The target is the ThiamineS protein from Verrucomicrobiota.

Target sequence: MQVKLLAFAQARDQLGWPERMVDCEPGETPRAILARVLPGARLETWRVAVDEEYHSWDGPIGNAREIALIPPVSGG

Starting nanobody, numbered sequentially along the chain: EVKLVESGGGLVQPGGSLRLSCAASGFTFSNYYMGWYRQTPGKQRDLVADISSGGRPYYGDSVKGRFTISRDNTKNTVYLQMNSLKPEDTAVYYCARIDIDGYPFRRYWGQGTQVTVSS

Folding the sequences together gives this model.
């Protein structure tokens, strides 16, 4: 299934884009998805949201439409 | 109550320009990321551009070099200058407040303004 992966702040700098459609399976986790689009990313301080709800990095995404990658933001 | 009111949409020929405005009220405007999104029928809303509370802009790939987002914190207004417009830019454009570090993560939307690029 196609899921929109949204990137904010430093995640955009590392990925090189603010959003893209990514082919995902409902049983995949946000950690697994990010590992294949940005290998070696260090996620200790990042949050992830699935369909505008904060989500575990290791919980399956289900029938998600959007996944937002939210690193710490300064100034805001 | 968060209120976002877009204006400036319309019909324009390819290669033309438009400037969108979004008047914001009901919150401390200078504290928030603001953005412009667009939506065509049958598709999700796509990011056009956003701008941080400190004024740092970011652009979607399809609009880089043609569109400029800016904000005026004294007027609680975010702008989108759209140059070199193409038929592919035809969409409803939405202003958004983006609660990146909110609880929950959420975007708050205006009502939208139609932009049509056609010969």
């Amino acid at each position: 299934m196609q899921v929109k992966l949204l990137a904010f702040a430093q995640a955009r700098d590392q990925l090189g884009w603010p959003e893209r459609m990514v082919d995902c399976e409902p049983g995949e986790t946000p950690r697994a998805i990010l590992a294949r689009v940005l290998p070696g990313a260090r996620l200790e301080t990042w949050r992830v949201a699935v369909d505008e709800e904060y989500h575990s990095w290791d919980g399956p995404i289900g029938n998600a439409r959007e996944i937002a990658l939210i690193p710490p933001v300064s100034g805001g | 109550e968060v209120k976002l009111v877009e204006s400036g949409g319309g019909l324009v020929q390819p290669g033309g320009s438009l400037r969108l405005s979004c008047a914001a009220s009901g919150f401390t405007f200078s504290n928030y990321y603001m953005g412009w999104y667009r939506q065509t029928p049958g598709k999700q809303r796509d990011l056009v551009a956003d701008i941080s509370s400190g004024g740092r802009p970011y652009y979607g790939d399809s609009v880089k070099g043609r569109f400029t987002i800016s904000r005026d914190n004294t007027k609680n207004t975010v702008y989108l200058q759209m140059n070199s417009l193409k038929p592919e830019d035809t969409a409803v454009y939405y202003c958004a407040r983006i609660d990146i570090d909110g609880y929950p993560f959420r975007r708050y939307w205006g009502q939208g303004t139609q932009v049509t690029v056609s010969s």

Every structure and binding outcome here is a computed prediction, not a measurement.

## Candidate 1

Problem: The starting nanobody is the first template. Its Arg56 pairs with target Asp13, its Tyr58 and Ile98 rest against target Arg12 and Phe8, and its Arg107 forms salt bridges with target Glu52 and Glu66. Do R56K, Y58H, I98V and R107L improve complementarity?

Solution: No, predicted binding worsens greatly. No reliable binding pose emerges. Removing the positive charge beside two glutamates is a plausible cause, though no mutation is isolated.

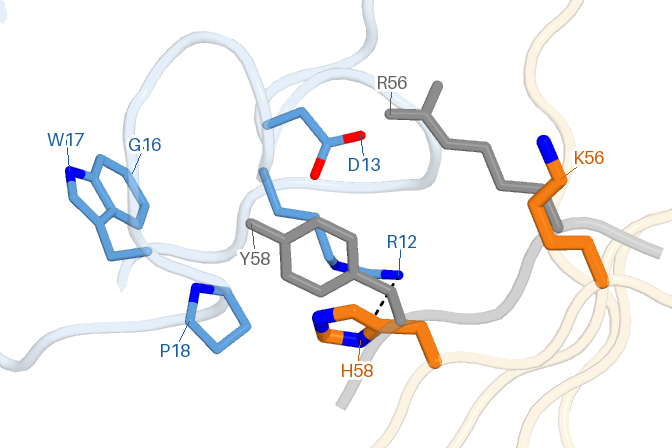
Y58H and R56K near target Arg12, Asp13 and Pro18, with old side chains gray, new ones orange and target residues blue. Here and below, any dashes link polar atoms that lie close in one sampled model; some don't hold up in repeat predictions, and the text doesn't count them.

## Candidate 2

Problem: In the binder's CDR3 loop, Ile100 contacts target Phe8, Val73 and Tyr54, Asp101 pairs with target Arg47, and Pro104 and Arg106 graze target Glu52. In what direction, if any, would I100L, D101N, P104L and R106K move binding?

Solution: Upward, by prediction, and this becomes the template. Binder Lys106 forms a salt bridge with target Glu52, and binder Phe105 reaches target Leu6. These gains may outweigh losing the bridge to target Arg47 and several contacts with target Tyr54.

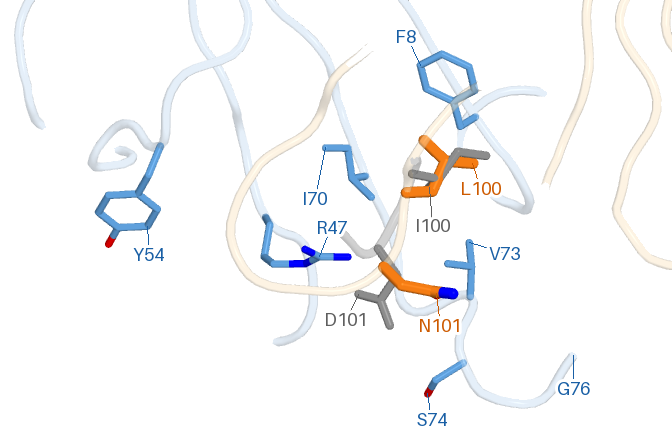
I100L and D101N beside target Phe8, Arg47, Tyr54 and Val73.

## Candidate 3

Problem: Binder Tyr33, in CDR1, brushes target Ala9 and Val73. Binder Tyr58 lies against target Arg12 and Pro18, and binder Tyr103 against target Tyr54. True or false: Y33F, Y58M and Y103E would cost some binding.

Solution: True, predicted binding falls. In the binder, Met58 keeps both partners, but Phe33 finds no stable contact and Glu103 only skims target Tyr54. Lost aromatic packing may contribute.

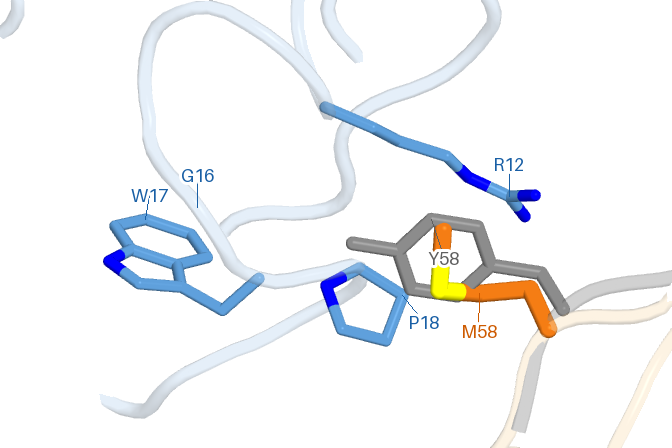
Y58M beside target Arg12 and Pro18.

## Candidate 4

Problem: The binder's Tyr58 meets target Arg12 and Pro18, its Leu100 meets target Phe8, its Leu104 grazes target Glu52, and its Arg107 bridges target Glu52 and Glu66. Tag the Y58F, L100N, L104R, R107E variant: better, worse or tie.

Solution: Worse, by a wide predicted margin, with no dependable pose. Binder Glu107 would probably repel the two glutamates, while asparagine seems a poor substitute for leucine against an aromatic ring.

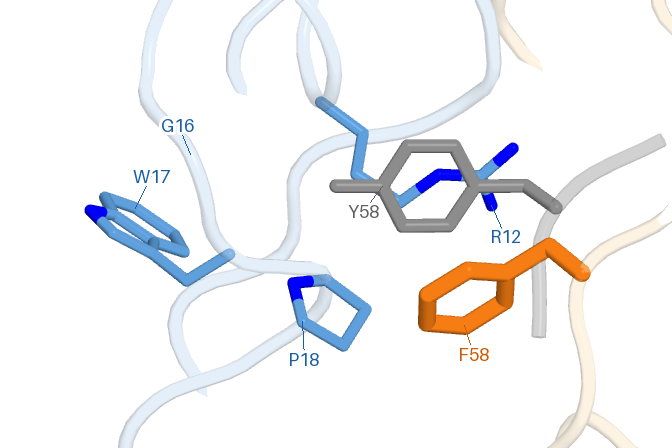
Y58F near target Arg12, Trp17 and Pro18.

## Candidate 5

Problem: Binder Asn101 and Leu104 lightly touch target Val73 and Glu52, respectively, while binder Tyr103 leans on target Tyr54. Do N101R, Y103R and L104I improve the fit?

Solution: No, modelled binding worsens. Binder Arg101 lies along target Val73, Gly75 and Gly76, hydrogen bonding to the backbone there. However, binder Arg103 hardly reaches target Tyr54, and target Glu52 loses its salt bridge to binder Lys106 and its hydrogen bond to binder Arg107. These losses may outweigh the new contacts.

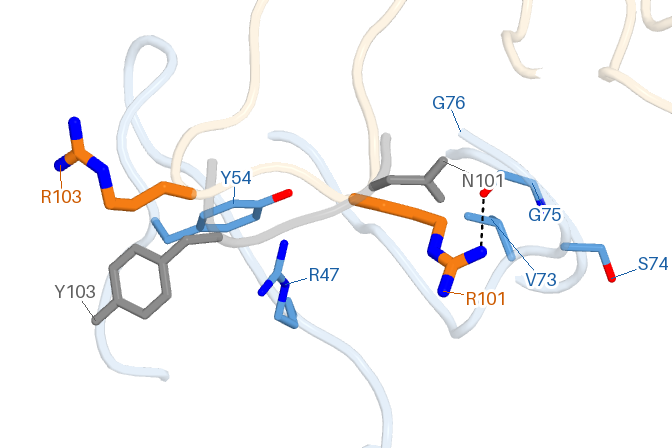
N101R and Y103R near target Tyr54, Val73 and Gly75.

## Candidate 6

Problem: Binder Leu104 makes only glancing contact with target Glu52. Which way, if any, would the reversion L104P move binding?

Solution: Downward, in the prediction. Proline also scarcely touches the target, but its neighbors change partners. Contacts with target Tyr54 return, while binder Phe105 leaves target Leu6, and target Glu52 loses the binder's Lys106 salt bridge and Arg107 backbone hydrogen bond. Proline restricts the backbone, so this position probably acts through loop shape.

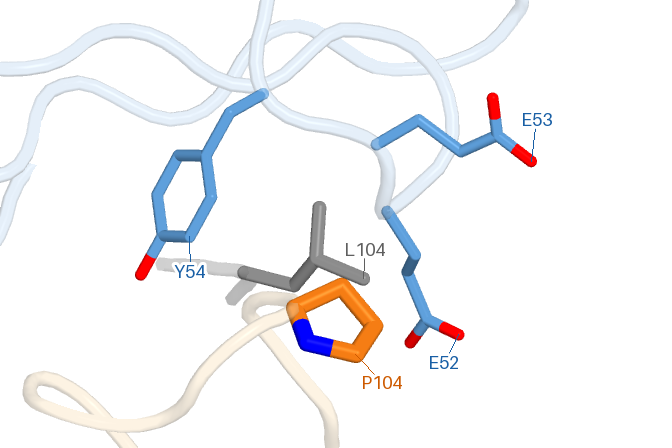
L104P beside target Glu52, Glu53 and Tyr54.

## Candidate 7

Problem: The binder's Arg56 pairs with target Asp13, its Ile98 touches target Phe8, and its Phe105 nestles among target Leu6, Phe8, Ala49, Glu52, Ala68 and Ile70. True or false: R56A, I98V and F105L would sacrifice binding.

Solution: True, much of the predicted binding is lost, and the pose is uncertain. All three side chains shrink. Leucine may underfill the largely hydrophobic patch on the target's strands, and alanine cannot form a salt bridge.

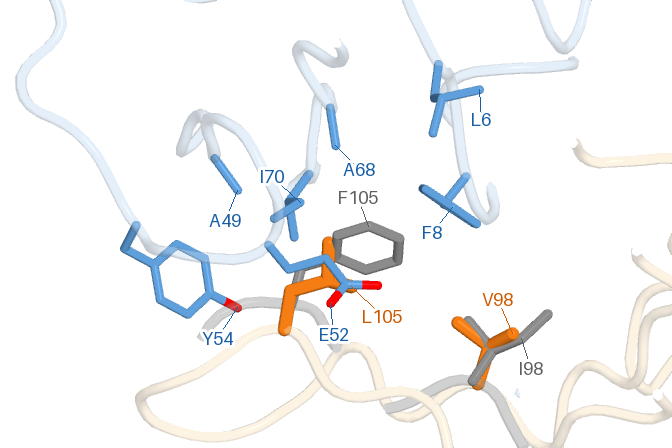
F105L and I98V near target Leu6, Phe8 and Ile70.

## Candidate 8

Problem: Binder Arg56 and Tyr58 engage the target's helix at Asp13 and Arg12. Binder Leu104 grazes target Glu52, and binder Phe105 covers the hydrophobic patch. Is the R56K, Y58Q, L104Y, F105I variant better, worse or tied?

Solution: Far worse in predicted binding, with no convincing placement on the target. Removing two contacting aromatic rings could explain this, but the mutations' effects cannot be separated.

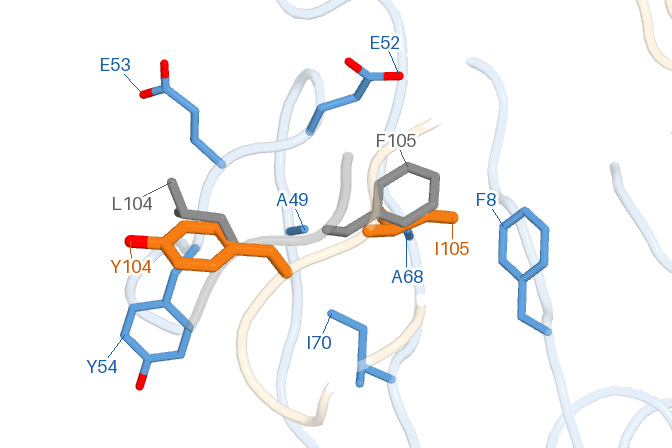
F105I and L104Y near target Phe8, Glu52 and Tyr54.

## Candidate 9

Problem: The binder's Tyr33 skims target Ala9 and Val73, its Leu100 rests on target Phe8, and its Gly102 just reaches target Arg47. Do Y33W, L100I and G102Y improve complementarity?

Solution: Yes, predicted binding improves, and all three enter the template. Binder Trp33 meets target Phe8, while binder Ile100 spans target Phe8, Ile70 and Val73. Binder Tyr102 lies against target Arg47 and hydrogen bonds to it through its own backbone. Fuller coverage of the nonpolar surface probably helps, although the credit belongs to the group.

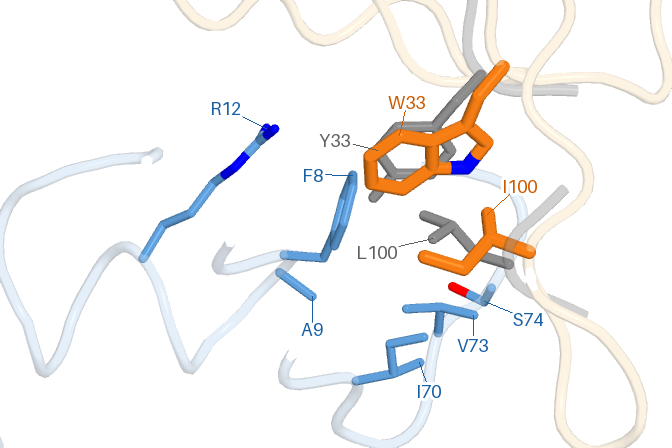
L100I and Y33W beside target Phe8, Ile70 and Val73.

## Candidate 10

Problem: Binder Ile100 now sits against target Phe8, Ile70 and Val73. In what direction, if any, would I100G move binding?

Solution: Steeply downward, by prediction, leaving no trustworthy pose. Glycine has no side chain to fill this hydrophobic space and may also loosen CDR3. Because the mutation stands alone, it is good evidence that this position matters.

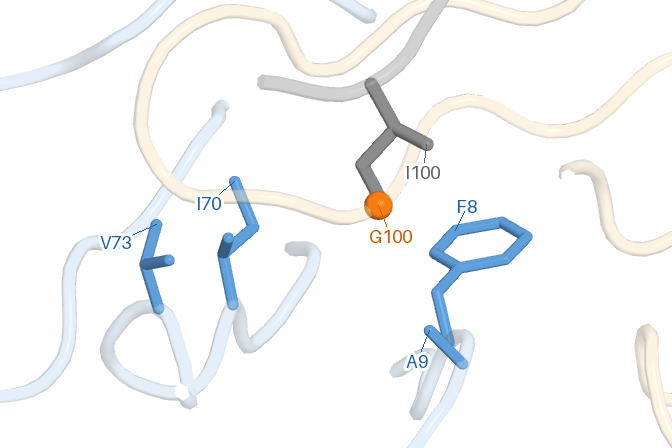
I100G beside target Phe8, Ile70 and Val73.

## Candidate 11

Problem: Binder Trp33 contacts target Phe8, and binder Ser53 hydrogen bonds to the backbone of target Gly75. Target Tyr54 bonds to the backbone of binder Asn101 and brushes binder Tyr103. True or false: W33Y, S53T, N101D and Y103P would cost binding.

Solution: True, and the predicted loss is large. In the binder, Tyr33 and Thr53 hold no lasting contact, Asp101 and Tyr102 lack the earlier backbone bonds, and Ile100 leaves target Ile70. The damage appears spread across all three binding loops.

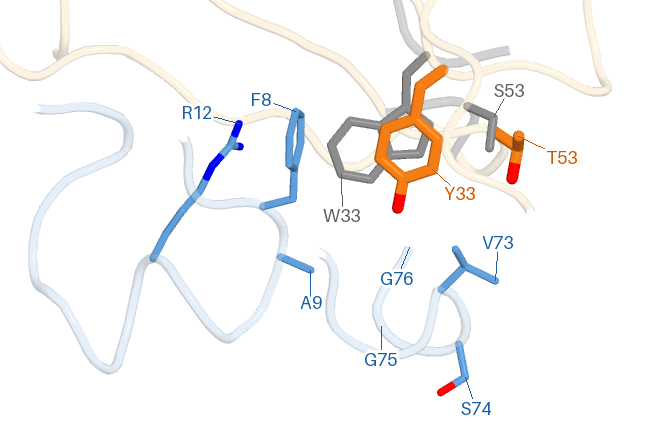
W33Y and S53T near target Phe8, Val73 and Gly75.

## Candidate 12

Problem: Binder Ser53, in CDR2, hydrogen bonds to the backbone of Gly75 in the target's tail. Tag S53Y as better, worse or tie.

Solution: Worse, as modelled. Tyrosine only brushes target Val73, Ser74 and Gly75, and the hydrogen bond disappears. Both side chains carry a hydroxyl, but serine's short reach probably places it where the tail can use it.

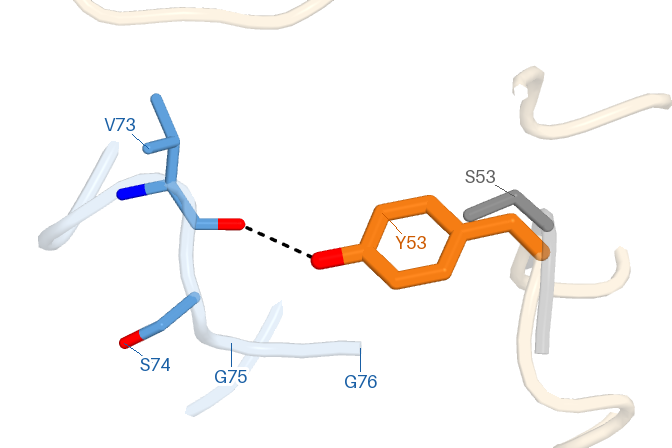
S53Y beside target Val73, Ser74 and Gly75.

## Candidate 13

Problem: Target Gly75 lightly touches binder Ser52 and shares a backbone hydrogen bond with binder Gly54. Binder Phe105 occupies the patch around target Phe8 and Ile70. Do S52H, G54Y and F105E make the surfaces more complementary?

Solution: No, computed binding worsens sharply, and no pose is secure. Burying glutamate against nonpolar residues is likely costly, and the larger CDR2 side chains may crowd the tail.

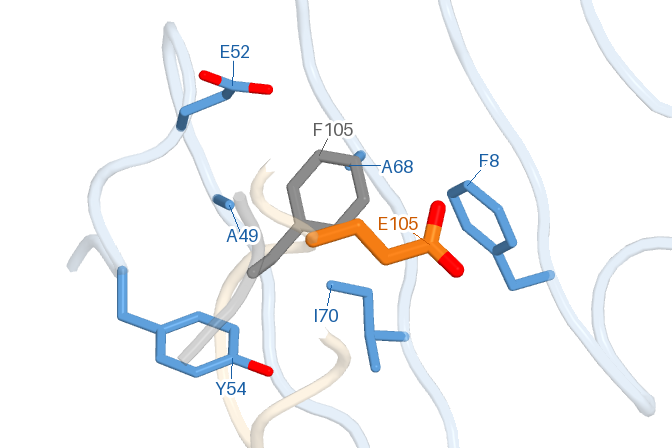
F105E laid onto the template's pose, near target Phe8, Ala49 and Ile70.

## Candidate 14

Problem: Binder Tyr58, in CDR2, leans against target Arg12. In what direction, if any, would Y58F move binding?

Solution: In neither direction; predicted binding stays about level, and the template keeps tyrosine. Phenylalanine contacts target Arg12 and Pro18, suggesting that the ring does the work and the hydroxyl is dispensable. The loss in candidate 4 therefore probably comes from its other mutations.

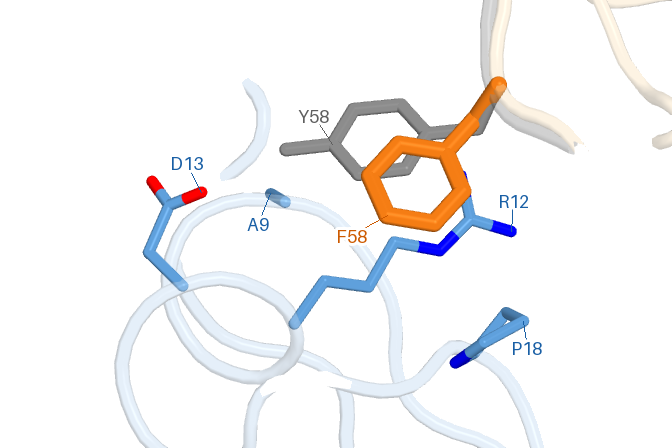
Y58F beside target Arg12, Asp13 and Pro18.

## Candidate 15

Problem: The binder's Ser53 and Gly54 hydrogen bond to target Gly75, its Leu104 grazes target Tyr54, and its Phe105 fills the hydrophobic patch. True or false: S53V, G54T, L104P and F105I would weaken binding.

Solution: True, predicted binding drops heavily, and the pose is unresolved. Valine lacks serine's hydroxyl, threonine and proline restrict the backbone, and isoleucine lacks a broad, flat ring. Any of these could contribute.

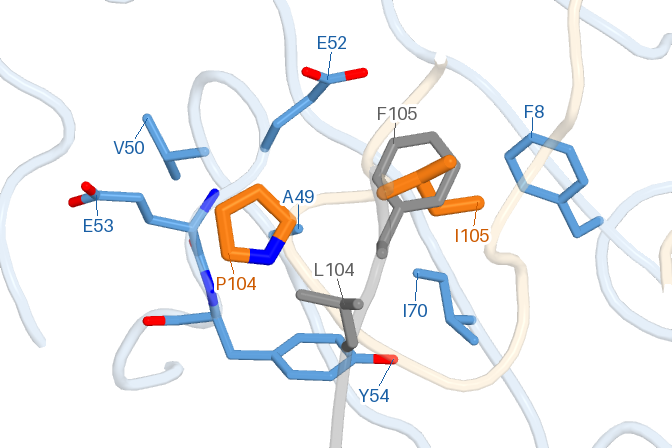
F105I and L104P overlaid on the template's pose, near target Phe8, Glu52 and Tyr54.

## Candidate 16

Problem: Binder Asp50, in CDR2, forms a salt bridge with Arg12 on the target's helix. Is D50W better, worse or a tie?

Solution: Much worse, by prediction, and no credible pose remains. Tryptophan removes the negative charge and adds considerable bulk, so lost pairing, crowding or both may be responsible.

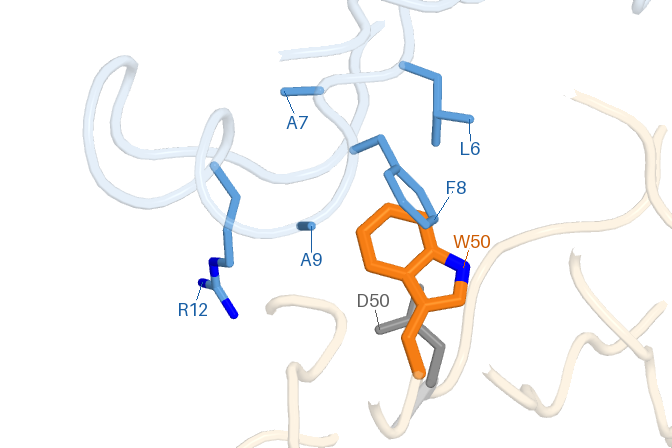
D50W near target Phe8, Ala9 and Arg12.

## Candidate 17

Problem: The binder's Ser53 bonds to target Gly75, its Ile100 covers target Phe8, Ile70 and Val73, its Tyr102 holds target Arg47, and its Arg107 bridges target Glu52 and Glu66. Do S53T, I100L, Y102G and R107K improve complementarity?

Solution: No, predicted binding is far worse. Binder Leu100 keeps the packing, and binder Lys107 keeps the salt bridges but lacks the backbone bond to target Glu52. Binder Thr53 and Gly102 merely graze the target. Weaker holds on target Gly75 and Arg47 are plausible causes.

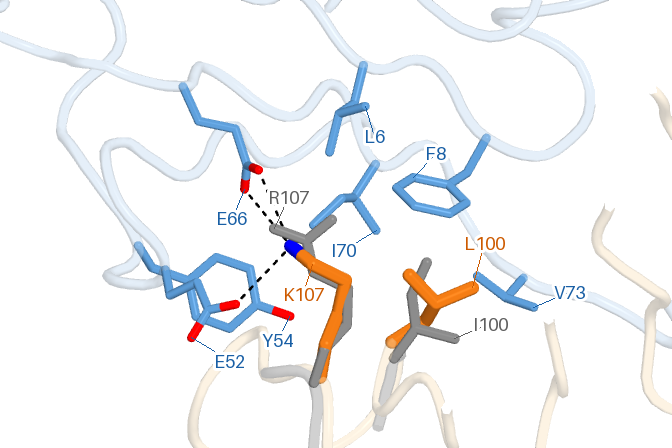
I100L and R107K near target Phe8, Glu52, Glu66 and Ile70.

## Candidate 18

Problem: Binder Ser52 makes faint contact with target Gly75. Which way, if any, would S52T move binding?

Solution: Upward, in the prediction, and threonine joins the template. It touches target Gly75 and Gly76 only lightly, so the contacts do not explain the gain. Its branched side chain might steady CDR2.

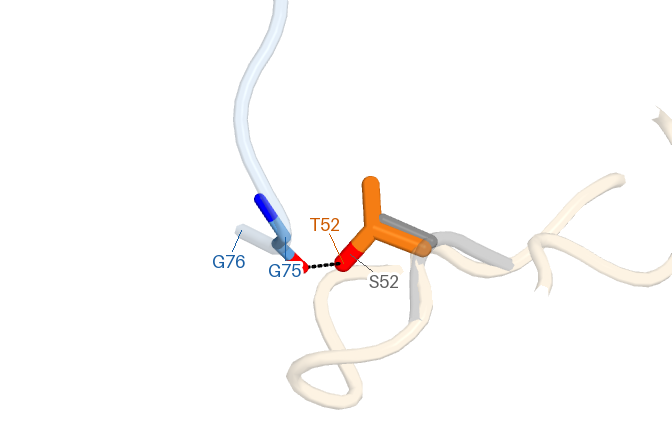
S52T beside target Gly75 and Gly76.

## Candidate 19

Problem: The binder's Thr52 skims the target's tail, its Tyr58 rests on target Arg12 and Pro18, and its Arg107 pairs with target Glu52 and Glu66. True or false: T52L, Y58T and R107N would cost binding.

Solution: True, the expected loss is severe, with no well-defined pose. Threonine cannot supply a ring and asparagine cannot supply a charge, so the combination probably weakens two separate parts of the interface.

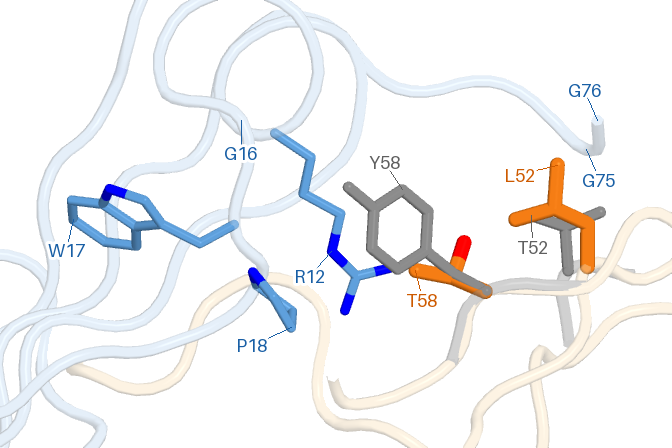
Y58T and T52L laid onto the template's pose, near target Arg12, Pro18 and Gly75.

## What the target wants

The best design is candidate 18, predicted to bind far better than the start. It carries Y33W, S52T, D101N, G102Y, P104L and R106K, with position 100 returned to isoleucine.

Final sequence: EVKLVESGGGLVQPGGSLRLSCAASGFTFSNYWMGWYRQTPGKQRDLVADITSGGRPYYGDSVKGRFTISRDNTKNTVYLQMNSLKPEDTAVYYCARIDINYYLFKRYWGQGTQVTVSS

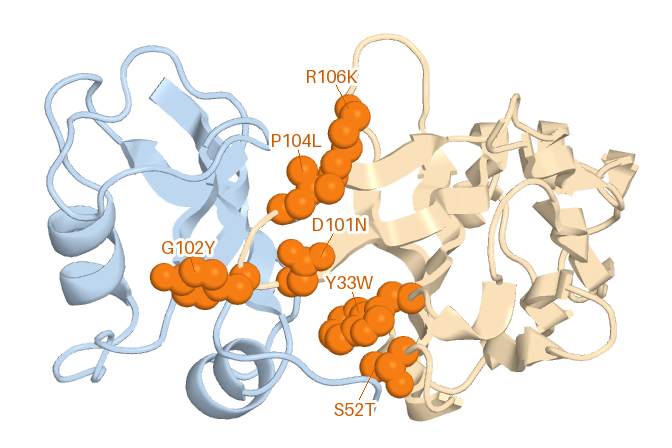
The final complex, with the target pale blue, the binder pale orange and side chains that differ from the start as orange spheres.

The predictions favor generous hydrophobic coverage around target Phe8, Ile70 and Val73, supplied by binder Trp33, Ile100 and Phe105. Position 100 suits a large aliphatic side chain. Every replacement of Phe105 fares badly, though always alongside other mutations. Aromatic rings also suit binder positions 58 and 102, where they lie against target Arg12 and Arg47.

Around this core, the predictions favor matched charges: binder Asp50 opposite target Arg12, binder Lys106 opposite target Glu52, and binder Arg107 opposite target Glu52 and Glu66. In the unchanged framework, binder Asp46 pairs with target Lys4 and binder Leu47 rests on target Pro18 and Glu19. The target's glycine tail appears to prefer small partners, with threonine at binder position 52 and hydrogen bonds from binder Ser53 and Gly54.

The single mutations argue against tryptophan at binder position 50, tyrosine at 53, glycine at 100 and proline at 104. Less directly, the combinations suggest that predicted binding suffers when the binder gives up the rings at 58 and 105 or the positive charge at 107.